Our starting design is a helical minibinder of 85 residues, set against a Clp R domain-containing protein from Nocardia uniformis.

Here is the target: MTTVPPAANDATSEPRRDVCSPELLRLLDDALAVADSGGAEQVGIEHIVLAMLLHTRNIPIPALLDIGLDPTIAFARLAEFARREMETRCLTT

And here is the starting binder: SALEELEQIVEVAIIVFIAIAFGVEIAPEDIEKALKMSKKELRKFVKKQFKDHPGVDVDKIFKVVRQILANYGLYNPAEEEEEEN

Predicted starting complex, target first:
Amino acid sequence: MTTVPPAANDATSEPRRDVCSPELLRLLDDALAVADSGGAEQVGIEHIVLAMLLHTRNIPIPALLDIGLDPTIAFARLAEFARREMETRCLTT
Amino acid sequence: SALEELEQIVEVAIIVFIAIAFGVEIAPEDIEKALKMSKKELRKFVKKQFKDHPGVDVDKIFKVVRQILANYGLYNPAEEEEEEN
């Protein structure tokens, strides 16, 4: 009988750094998922930006106002960026 | 260190996020250079990228960058004094 190698859990037996917050871990997981669905072998800055758009709760609206952004226009531009990234990668499964 | 690299990556991603929000295009080559810059070099880099947006206050941009980094657990607000020399 063929058995699965016991080393298959090396990545899971090495826990992530304890210094990473749950919010950071979610961001990285979302960026990995975005990169995988586009067929990328590495996470790029564009994938992290897209992951930030998935959970904008970490982006404080008062801070955007403070630097002179209109949140409606700002998020419209970010949504356009996301659409361009989706079109470039075609429909993912 | 790995933590310092991750902090730099997220910081650059926040900068790109803000740039897109302003309608500023940062070239992919410049993004790759920014990933290796010191904090002082990053400040100059952002000023250069926003040169056509003179109403933008780069000091305030970096305040927002640090606030967002703190939301991800990558920046201690108590260290704010070291950056306001």

The binder's first helix lies along a hydrophobic stretch of the target that includes Ile45, Val49, Met52 and Leu78. Its fourth helix meets the target around Asn58, Pro60 and Ile67. Every structure and every change in binding here comes from computer prediction, and none is measured in the lab. Mutations are always in the binder, and each mutant is compared with the baseline, the best design up to that point.

We begin with Ile20→Ala, Phe22→Tyr and Pro28→Val. Against the target, this mutant is predicted to perform far worse than the baseline. Ile20 rests against the target's Arg77, Leu78 and Phe81, whereas alanine only grazes the first two. Tyr22 keeps its neighbours and adds a hydrogen bond to the backbone of target Ile67, and position 28 has no lasting contact either way. Lost packing at 20 is a plausible cause.

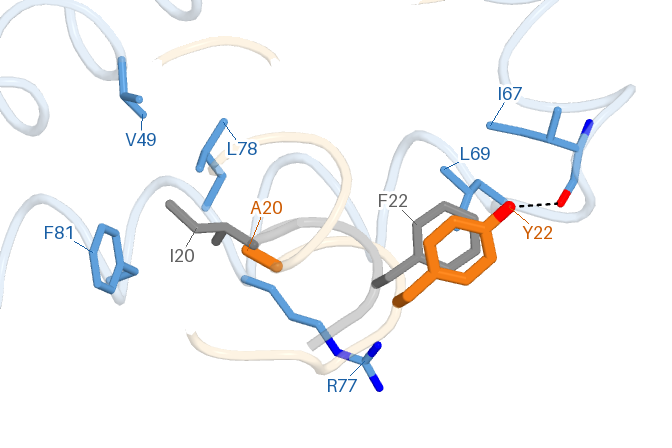
Phe22→Tyr and Ile20→Ala near target Ile67, Leu69, Arg77, Leu78 and Phe81, with old side chains gray, new ones orange and target residues blue. Each close-up shows one of several predicted models, with close polar atoms joined by dashes; the description keeps to bonds found in a majority of the models.

Here's my read on Ala13→Val with Ile20→Val: probably a gain in affinity. Val13 keeps the target's Ile45 and Ile48 and also reaches Met52. Val20, one carbon shorter than isoleucine, retains all three partners. Nearby, the binder's Val16 trades target Ile45 for Phe81. Compact, branched side chains seem to suit this surface, though either mutation could be responsible. This pair goes into the baseline.

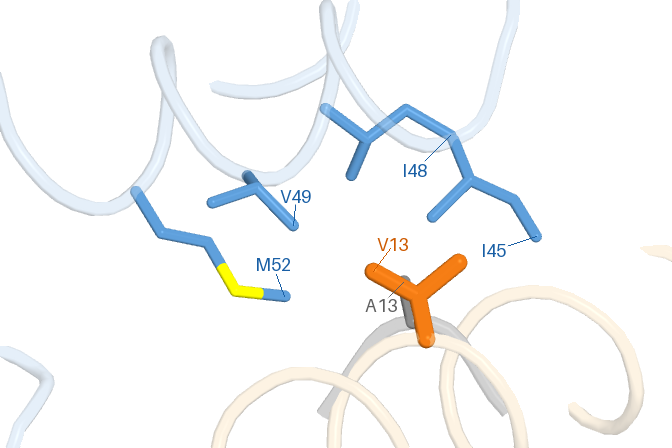
Ala13→Val beside target Ile45, Ile48, Val49 and Met52.

So, Glu7→Lys, Ile31→Val and Tyr75→Ile versus the baseline: the mutant is predicted to bind tighter. Val31 sits against target Ile45 just as isoleucine does, and positions 7 and 75 make no persistent contact before or after. The contacts don't explain this gain. All three mutations carry forward.

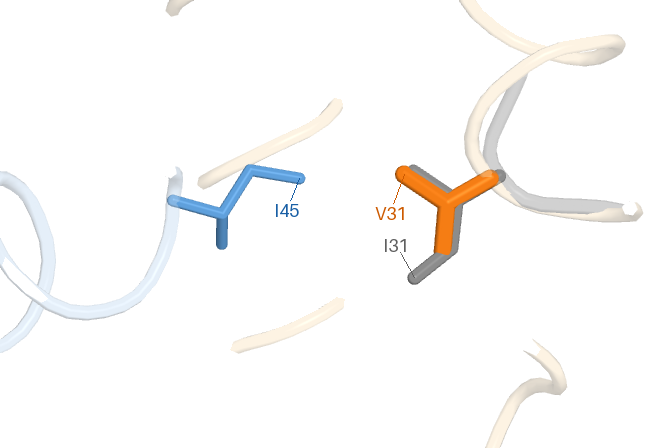
Ile31→Val next to target Ile45.

Incorporating Leu6→Tyr, Ile14→Leu and Val31→Ala is expected to reduce affinity. Tyr6 keeps the target's Leu24 and Leu28, adds Cys20 and hydrogen-bonds to the backbone of Ala7. Leu14 leans more firmly on target Met52, but Ala31 only brushes target Ile45. The added contacts may not repay that lost hydrophobic cover, and the baseline stands.

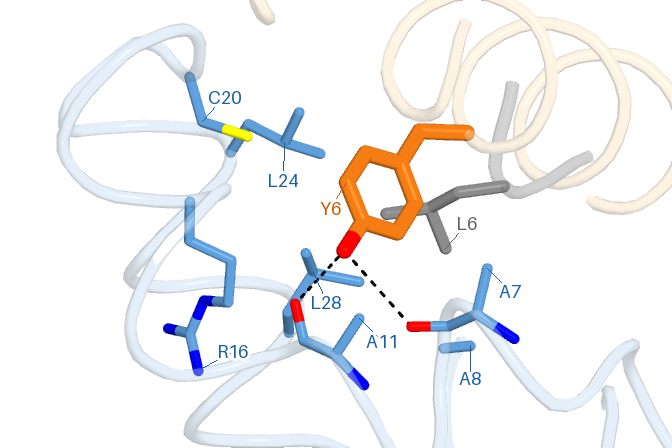
Leu6→Tyr among target Ala7, Ala8, Cys20, Leu24 and Leu28.

Now Leu6→Tyr is paired with Tyr72→Ser. Against the target, this mutant fares far worse than the baseline in the prediction. Ser72 preserves the backbone hydrogen bond to target Ser21 but gives up the ring's contacts with Glu23, Leu27 and Asn58. Tyr6 this time loses target Leu28. Since the previous mutant also carries Tyr6 and falls less, I suspect the missing ring at 72.

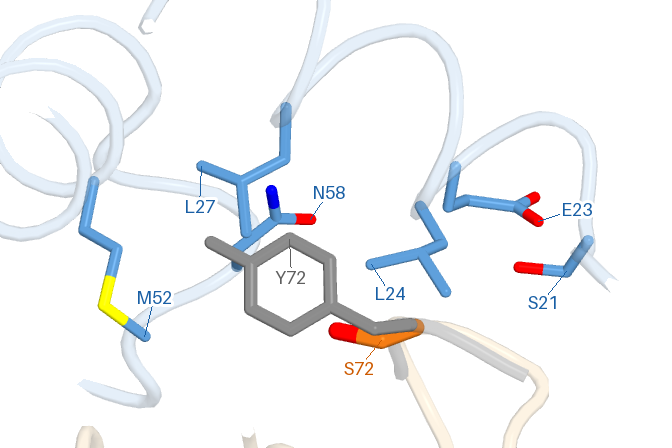
Tyr72→Ser with target Ser21, Glu23, Leu24, Leu27 and Asn58.

My read on Ala21→Trp, Gln67→Phe and Tyr72→Ser: probably a large loss in affinity. The model finds no reliable placement, so we can reason only from the old contacts. Ala21 tucks against the target's Leu69 and Ala74, where tryptophan may be too bulky. The binder's Gln67, which touches target Pro60, is replaced too, and the ring at 72 is gone again.

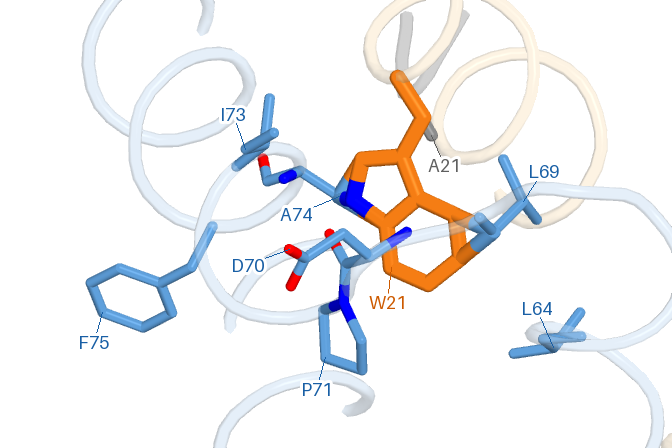
Ala21→Trp near target Leu64, Leu69, Ala74 and Phe75.

So, Ile61→Leu, Asn71→Ser and Glu80→Ala versus the baseline: the mutant is computed to bind tighter. Asn71 already hydrogen-bonds to the backbone of target Asn58. Ser71 keeps that bond and adds another to Asn58 through its own backbone, perhaps because the shorter residue lets the chains settle closer. Position 61 still only skims target Ile67, and 80 stays out of contact. Elsewhere, the binder's Leu6 gains target Ala8 and its Ile9 gains target Val4 and Pro5, while its Gln67 eases off target Pro60. The credit belongs to the trio, which joins the baseline.

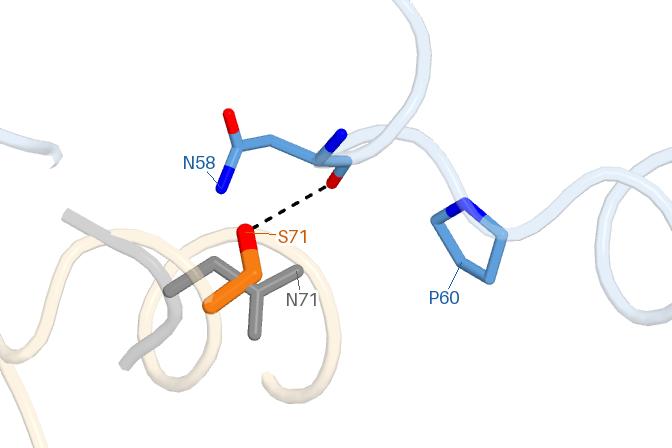
Asn71→Ser beside target Asn58 and Pro60.

Incorporating Phe22→Tyr, Val64→Met and Tyr72→Ile is predicted to cut affinity sharply. No dependable complex emerges. Three contact sites change at once: Phe22 against the target's Ile67 and Leu69, Val64 against its Ala63 and Ile67, and Tyr72 across its Glu23, Leu24, Leu27 and Asn58. Isoleucine is hydrophobic, but it probably cannot cover what a flat ring covers.

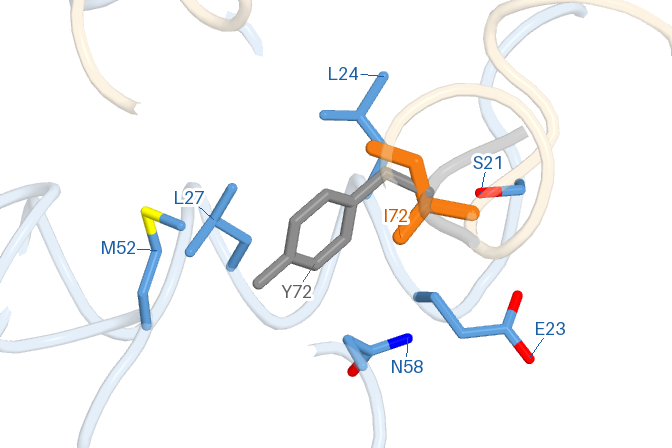
Tyr72→Ile, laid onto the earlier design's pose, with target Ser21, Glu23, Leu24, Leu27 and Asn58.

Next come Val13→Glu, Ile14→Ala and Phe22→Arg. Against the target, the modelled mutant does far worse than the baseline. Glu13 reaches the target's Met52 and hydrogen-bonds to the backbone of Val49, but it puts a carboxylate among hydrophobic side chains, where shedding water is likely costly. Ala14 loses a faint touch on target Met52. Arg22 swaps packing against target Ile67 for a hydrogen bond to its backbone.

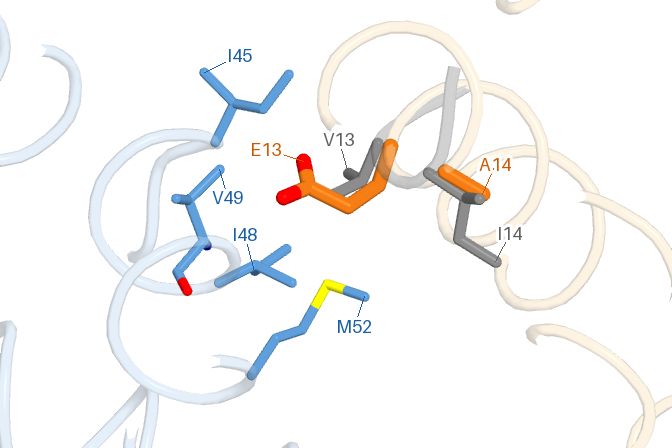
Val13→Glu and Ile14→Ala facing target Ile45, Ile48, Val49 and Met52.

Here's my read on Val20→Leu with Gly73→Asp: probably a steep drop in affinity. Leu20 holds the target's Leu78 and Phe81 but loses Arg77. Valine and isoleucine, which branch next to the backbone, both reach all three, so shape may matter here. Asp73 presses closer to target Ser21, but replacing glycine could strain the binder's loop. The recently gained contacts with target Val4, Pro5 and Ala8 also disappear.

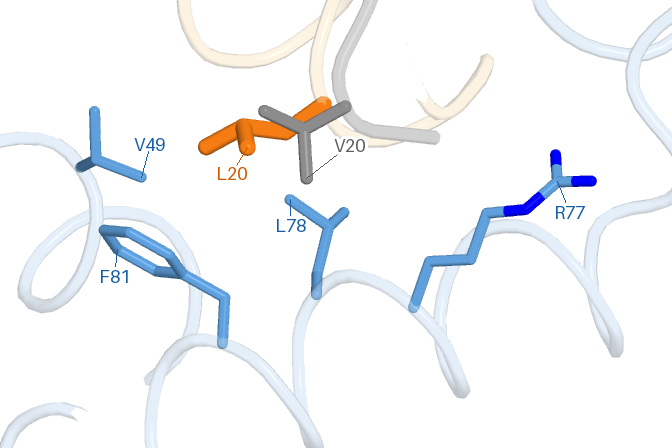
Val20→Leu against target Val49, Arg77, Leu78 and Phe81.

So, Val13→Leu and Ile68→Thr versus the baseline: the mutant is expected to bind far more weakly. Leu13 meets the same target residues as valine, Ile45 and Ile48, so its extra carbon buys no new partner. Ile68 lies against target Pro60, which the smaller, more polar threonine hardly reaches. That may loosen the fourth helix's hold, and the binder's Leu6 also slips off target Ala8 and Leu28.

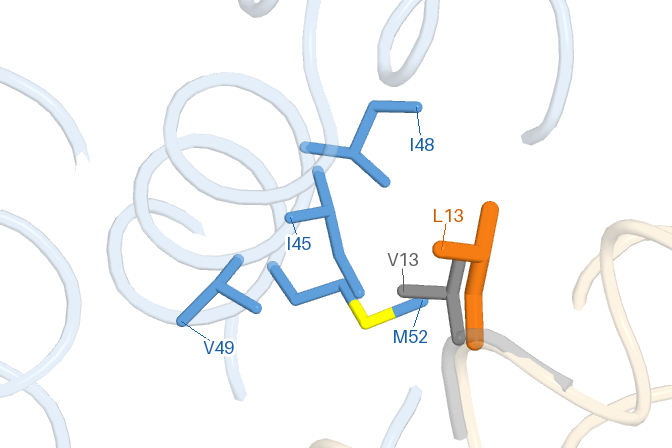
Val13→Leu with target Ile45, Ile48, Val49 and Met52.

Incorporating Glu32→Lys, Tyr72→Lys and Leu74→Lys should, by the prediction, greatly reduce affinity. The binder's position becomes uncertain. In the baseline, Glu32 touches target Thr2, while Tyr72 and Leu74 both cover target Leu24. Two flexible, charged side chains are likely poor substitutes on that leucine, even with the target's acidic Glu23 next door.

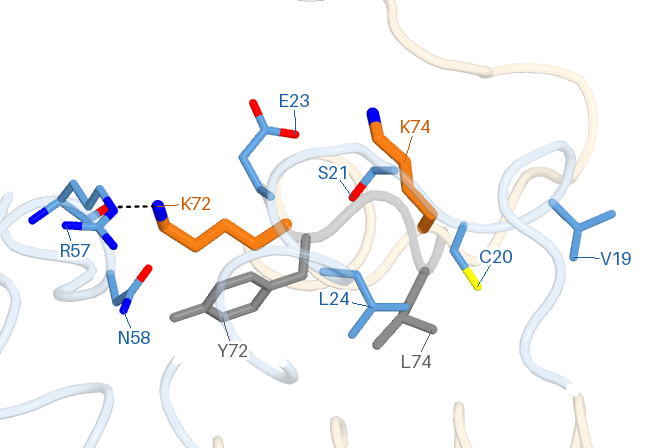
Tyr72→Lys and Leu74→Lys near target Ser21, Glu23, Leu24 and Asn58.

Now take Ile9→Leu, Val20→Ala and Gln67→Phe. Against the target, this mutant is predicted to fall far short of the baseline. There is no trustworthy arrangement to inspect. Ile9 normally meets the target's Val4 and Pro5, and Gln67 only skims its Pro60 and Ala63. Alanine at 20 has accompanied a large loss before, which fits the idea that it underfills its site.

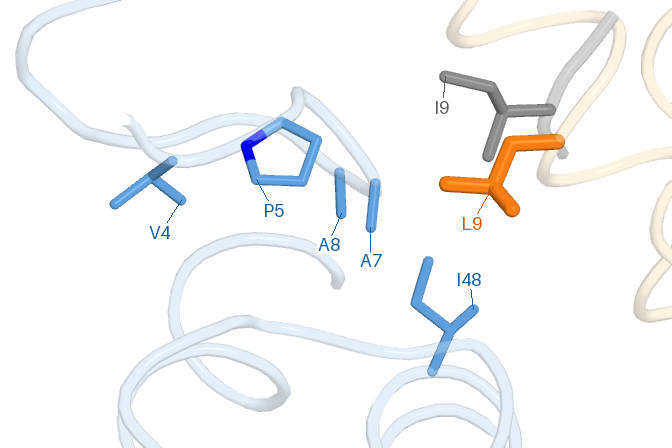
Ile9→Leu near target Val4, Pro5, Ala7, Ala8 and Ile48.

My read on Ala21→Tyr, Val64→Trp and Gly73→Glu: probably much lower affinity. The prediction cannot settle on a binding mode. Ala21 sits close enough for its backbone to hydrogen-bond to target Arg77, and Val64 nestles against target Ala63 and Ile67. Large rings at both sites could hold the proteins apart, and the loop loses its glycine as well.

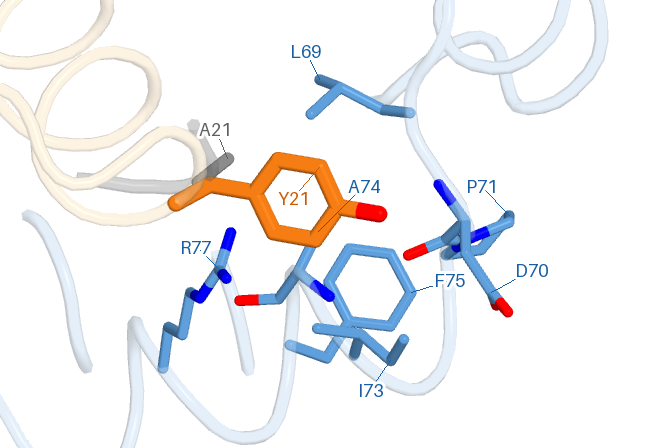
Ala21→Tyr, laid onto the earlier design's pose, near target Leu69, Ala74, Phe75 and Arg77.

So, Ile9→Met, Ile14→Glu and Lys60→Trp versus the baseline: the mutant is modelled as binding far more weakly. Again the docking is unresolved. Glu14 would bring a charge beside the target's hydrophobic Met52, Met9 changes the shape offered to its Val4 and Pro5, and Trp60 adds bulk where lysine lies along its Ile67. Any of these could contribute.

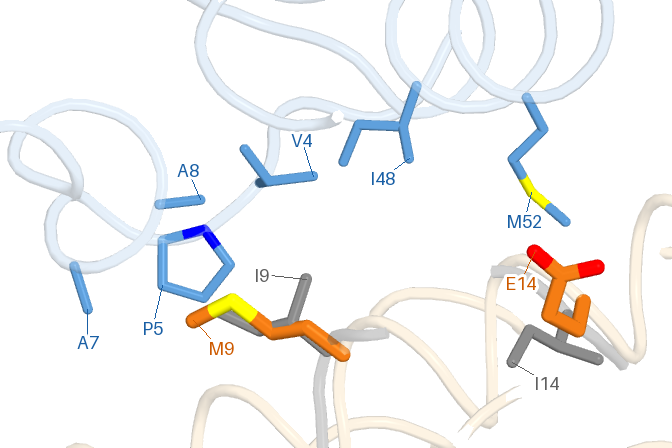
Ile9→Met and Ile14→Glu, laid onto the earlier design's pose, with target Val4, Pro5, Ile48 and Met52.

Incorporating Val10→Asn and Phe22→Leu is expected to lower affinity substantially. Asn10 drops valine's light contact with target Leu24. Leu22 keeps target Leu69 but exchanges Ile67 for Gly68, and its backbone hydrogen-bonds to target Arg77. The whole binder shifts, bringing its Ala2 and Glu5 onto the target's Val43, Gly44 and Ile45. Phenylalanine's ring may help fix the original register.

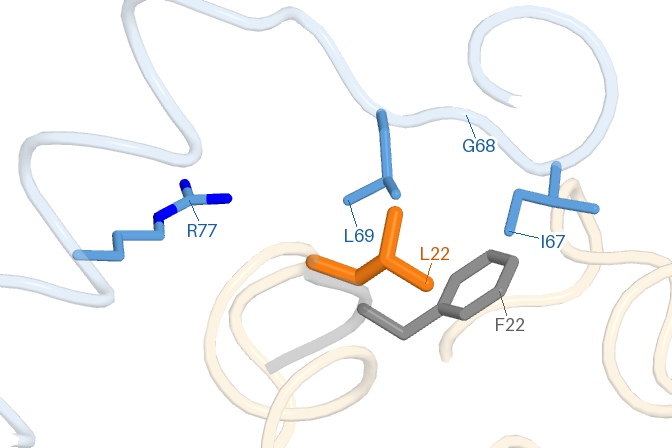
Phe22→Leu with target Ile67, Gly68, Leu69 and Arg77.

Then we have Glu5→Lys, Phe22→Lys and Glu32→Ile. Against the target, the computed performance is far below the baseline's. Lys22 behaves like the earlier arginine, keeping target Leu69 and hydrogen-bonding to the backbone of Ile67 while giving up packing against it. That bond appears to be a poor trade for a hydrophobic ring. Positions 5 and 32 also lose touch with the target's Ala7 and Thr2, respectively.

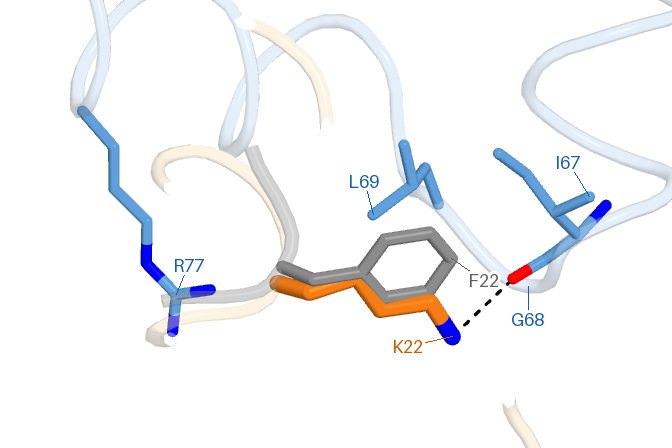
Phe22→Lys with target Ile67, Gly68, Leu69 and Arg77.

Here's my read on Ala21→Phe, Pro28→Thr and Leu35→Ala: probably a major loss in affinity. Phe21 adds the target's Leu64 and Leu78 to alanine's partners, yet the backbone hydrogen bond to target Arg77 is gone. Thr28 and Ala35 lose slight contacts with the start of the target chain. As with tryptophan and tyrosine at 21, the ring may prevent a close approach.

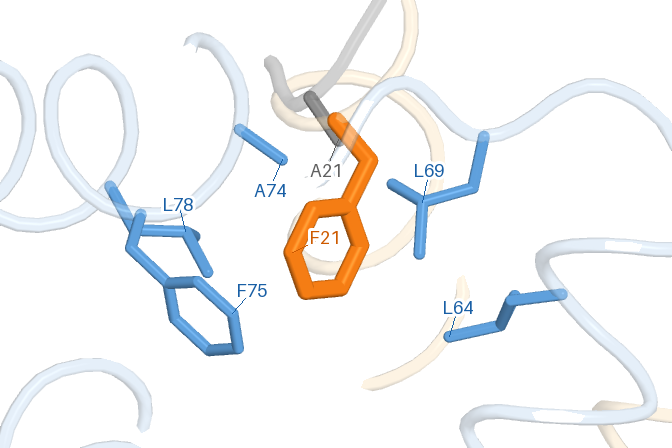
Ala21→Phe among target Leu64, Leu69, Ala74, Phe75 and Leu78.

So, Val20→Met and Val64→Ser versus the baseline: the mutant is predicted to bind far less tightly. The model offers no convincing complex. Methionine replaces a compact branch with a long, flexible chain at the target's Arg77, Leu78 and Phe81, and serine puts a small polar group by its Ala63 and Ile67. Both plausibly spoil a snug hydrophobic fit.

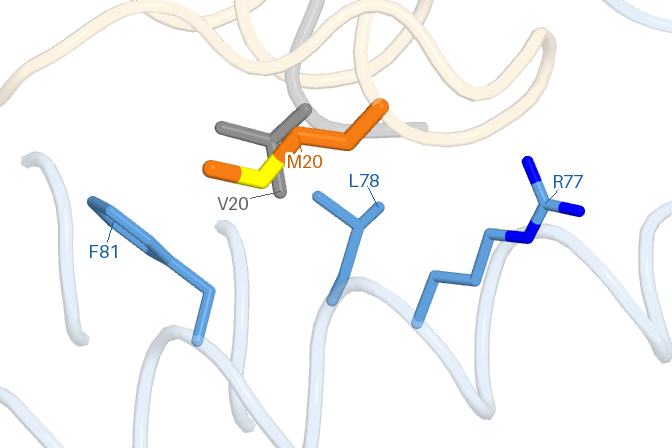
Val20→Met near target Arg77, Leu78 and Phe81.

The best design overall is therefore the baseline carrying Glu7→Lys, Ala13→Val, Ile20→Val, Ile31→Val, Ile61→Leu, Asn71→Ser, Tyr75→Ile and Glu80→Ala. It is predicted to bind far better than the start, with a confidently modelled interface.

Here is its sequence: SALEELKQIVEVVIIVFIAVAFGVEIAPEDVEKALKMSKKELRKFVKKQFKDHPGVDVDKLFKVVRQILASYGLINPAEAEEEEN

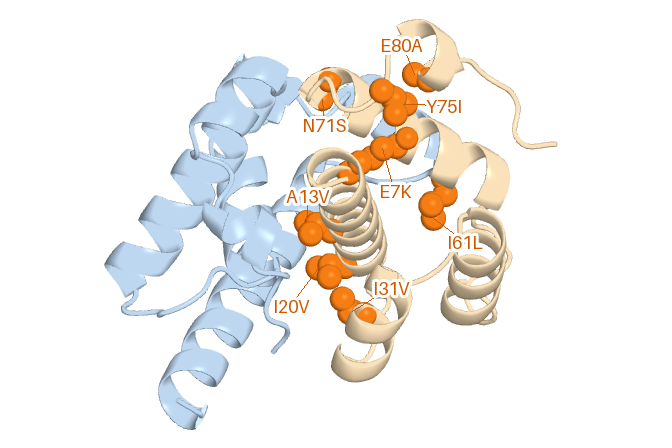
The final complex, with the target pale blue, the binder pale orange and side chains that differ from the start shown as orange spheres.

What does this target want? Every mutant changes several residues, so these preferences are inferences. Along the binder's first helix, the predictions favor closely fitted hydrophobic side chains: valine at 13 against target Ile45 and Ile48, valine at 20 against target Arg77, Leu78 and Phe81, alanine at 21, and phenylalanine at 22 over target Ile67 and Leu69. The binder's Phe17, never varied, lies among the target's Val49, Met52, Leu53, Ile59 and Leu78, and its Leu6, Ile9 and Val31 extend the hydrophobic surface.

On the fourth helix, they favor valine at 64, isoleucine at 68 against target Pro60, serine at 71 hydrogen-bonding to target Asn58, and tyrosine at 72, which shares target Leu24 with the binder's Leu74. They disfavor rings at 21, replacing the rings at 22 or 72, alanine, leucine or methionine at 20, and charges on the hydrophobic patches. An extra hydrogen bond seems to help only when the surrounding packing survives.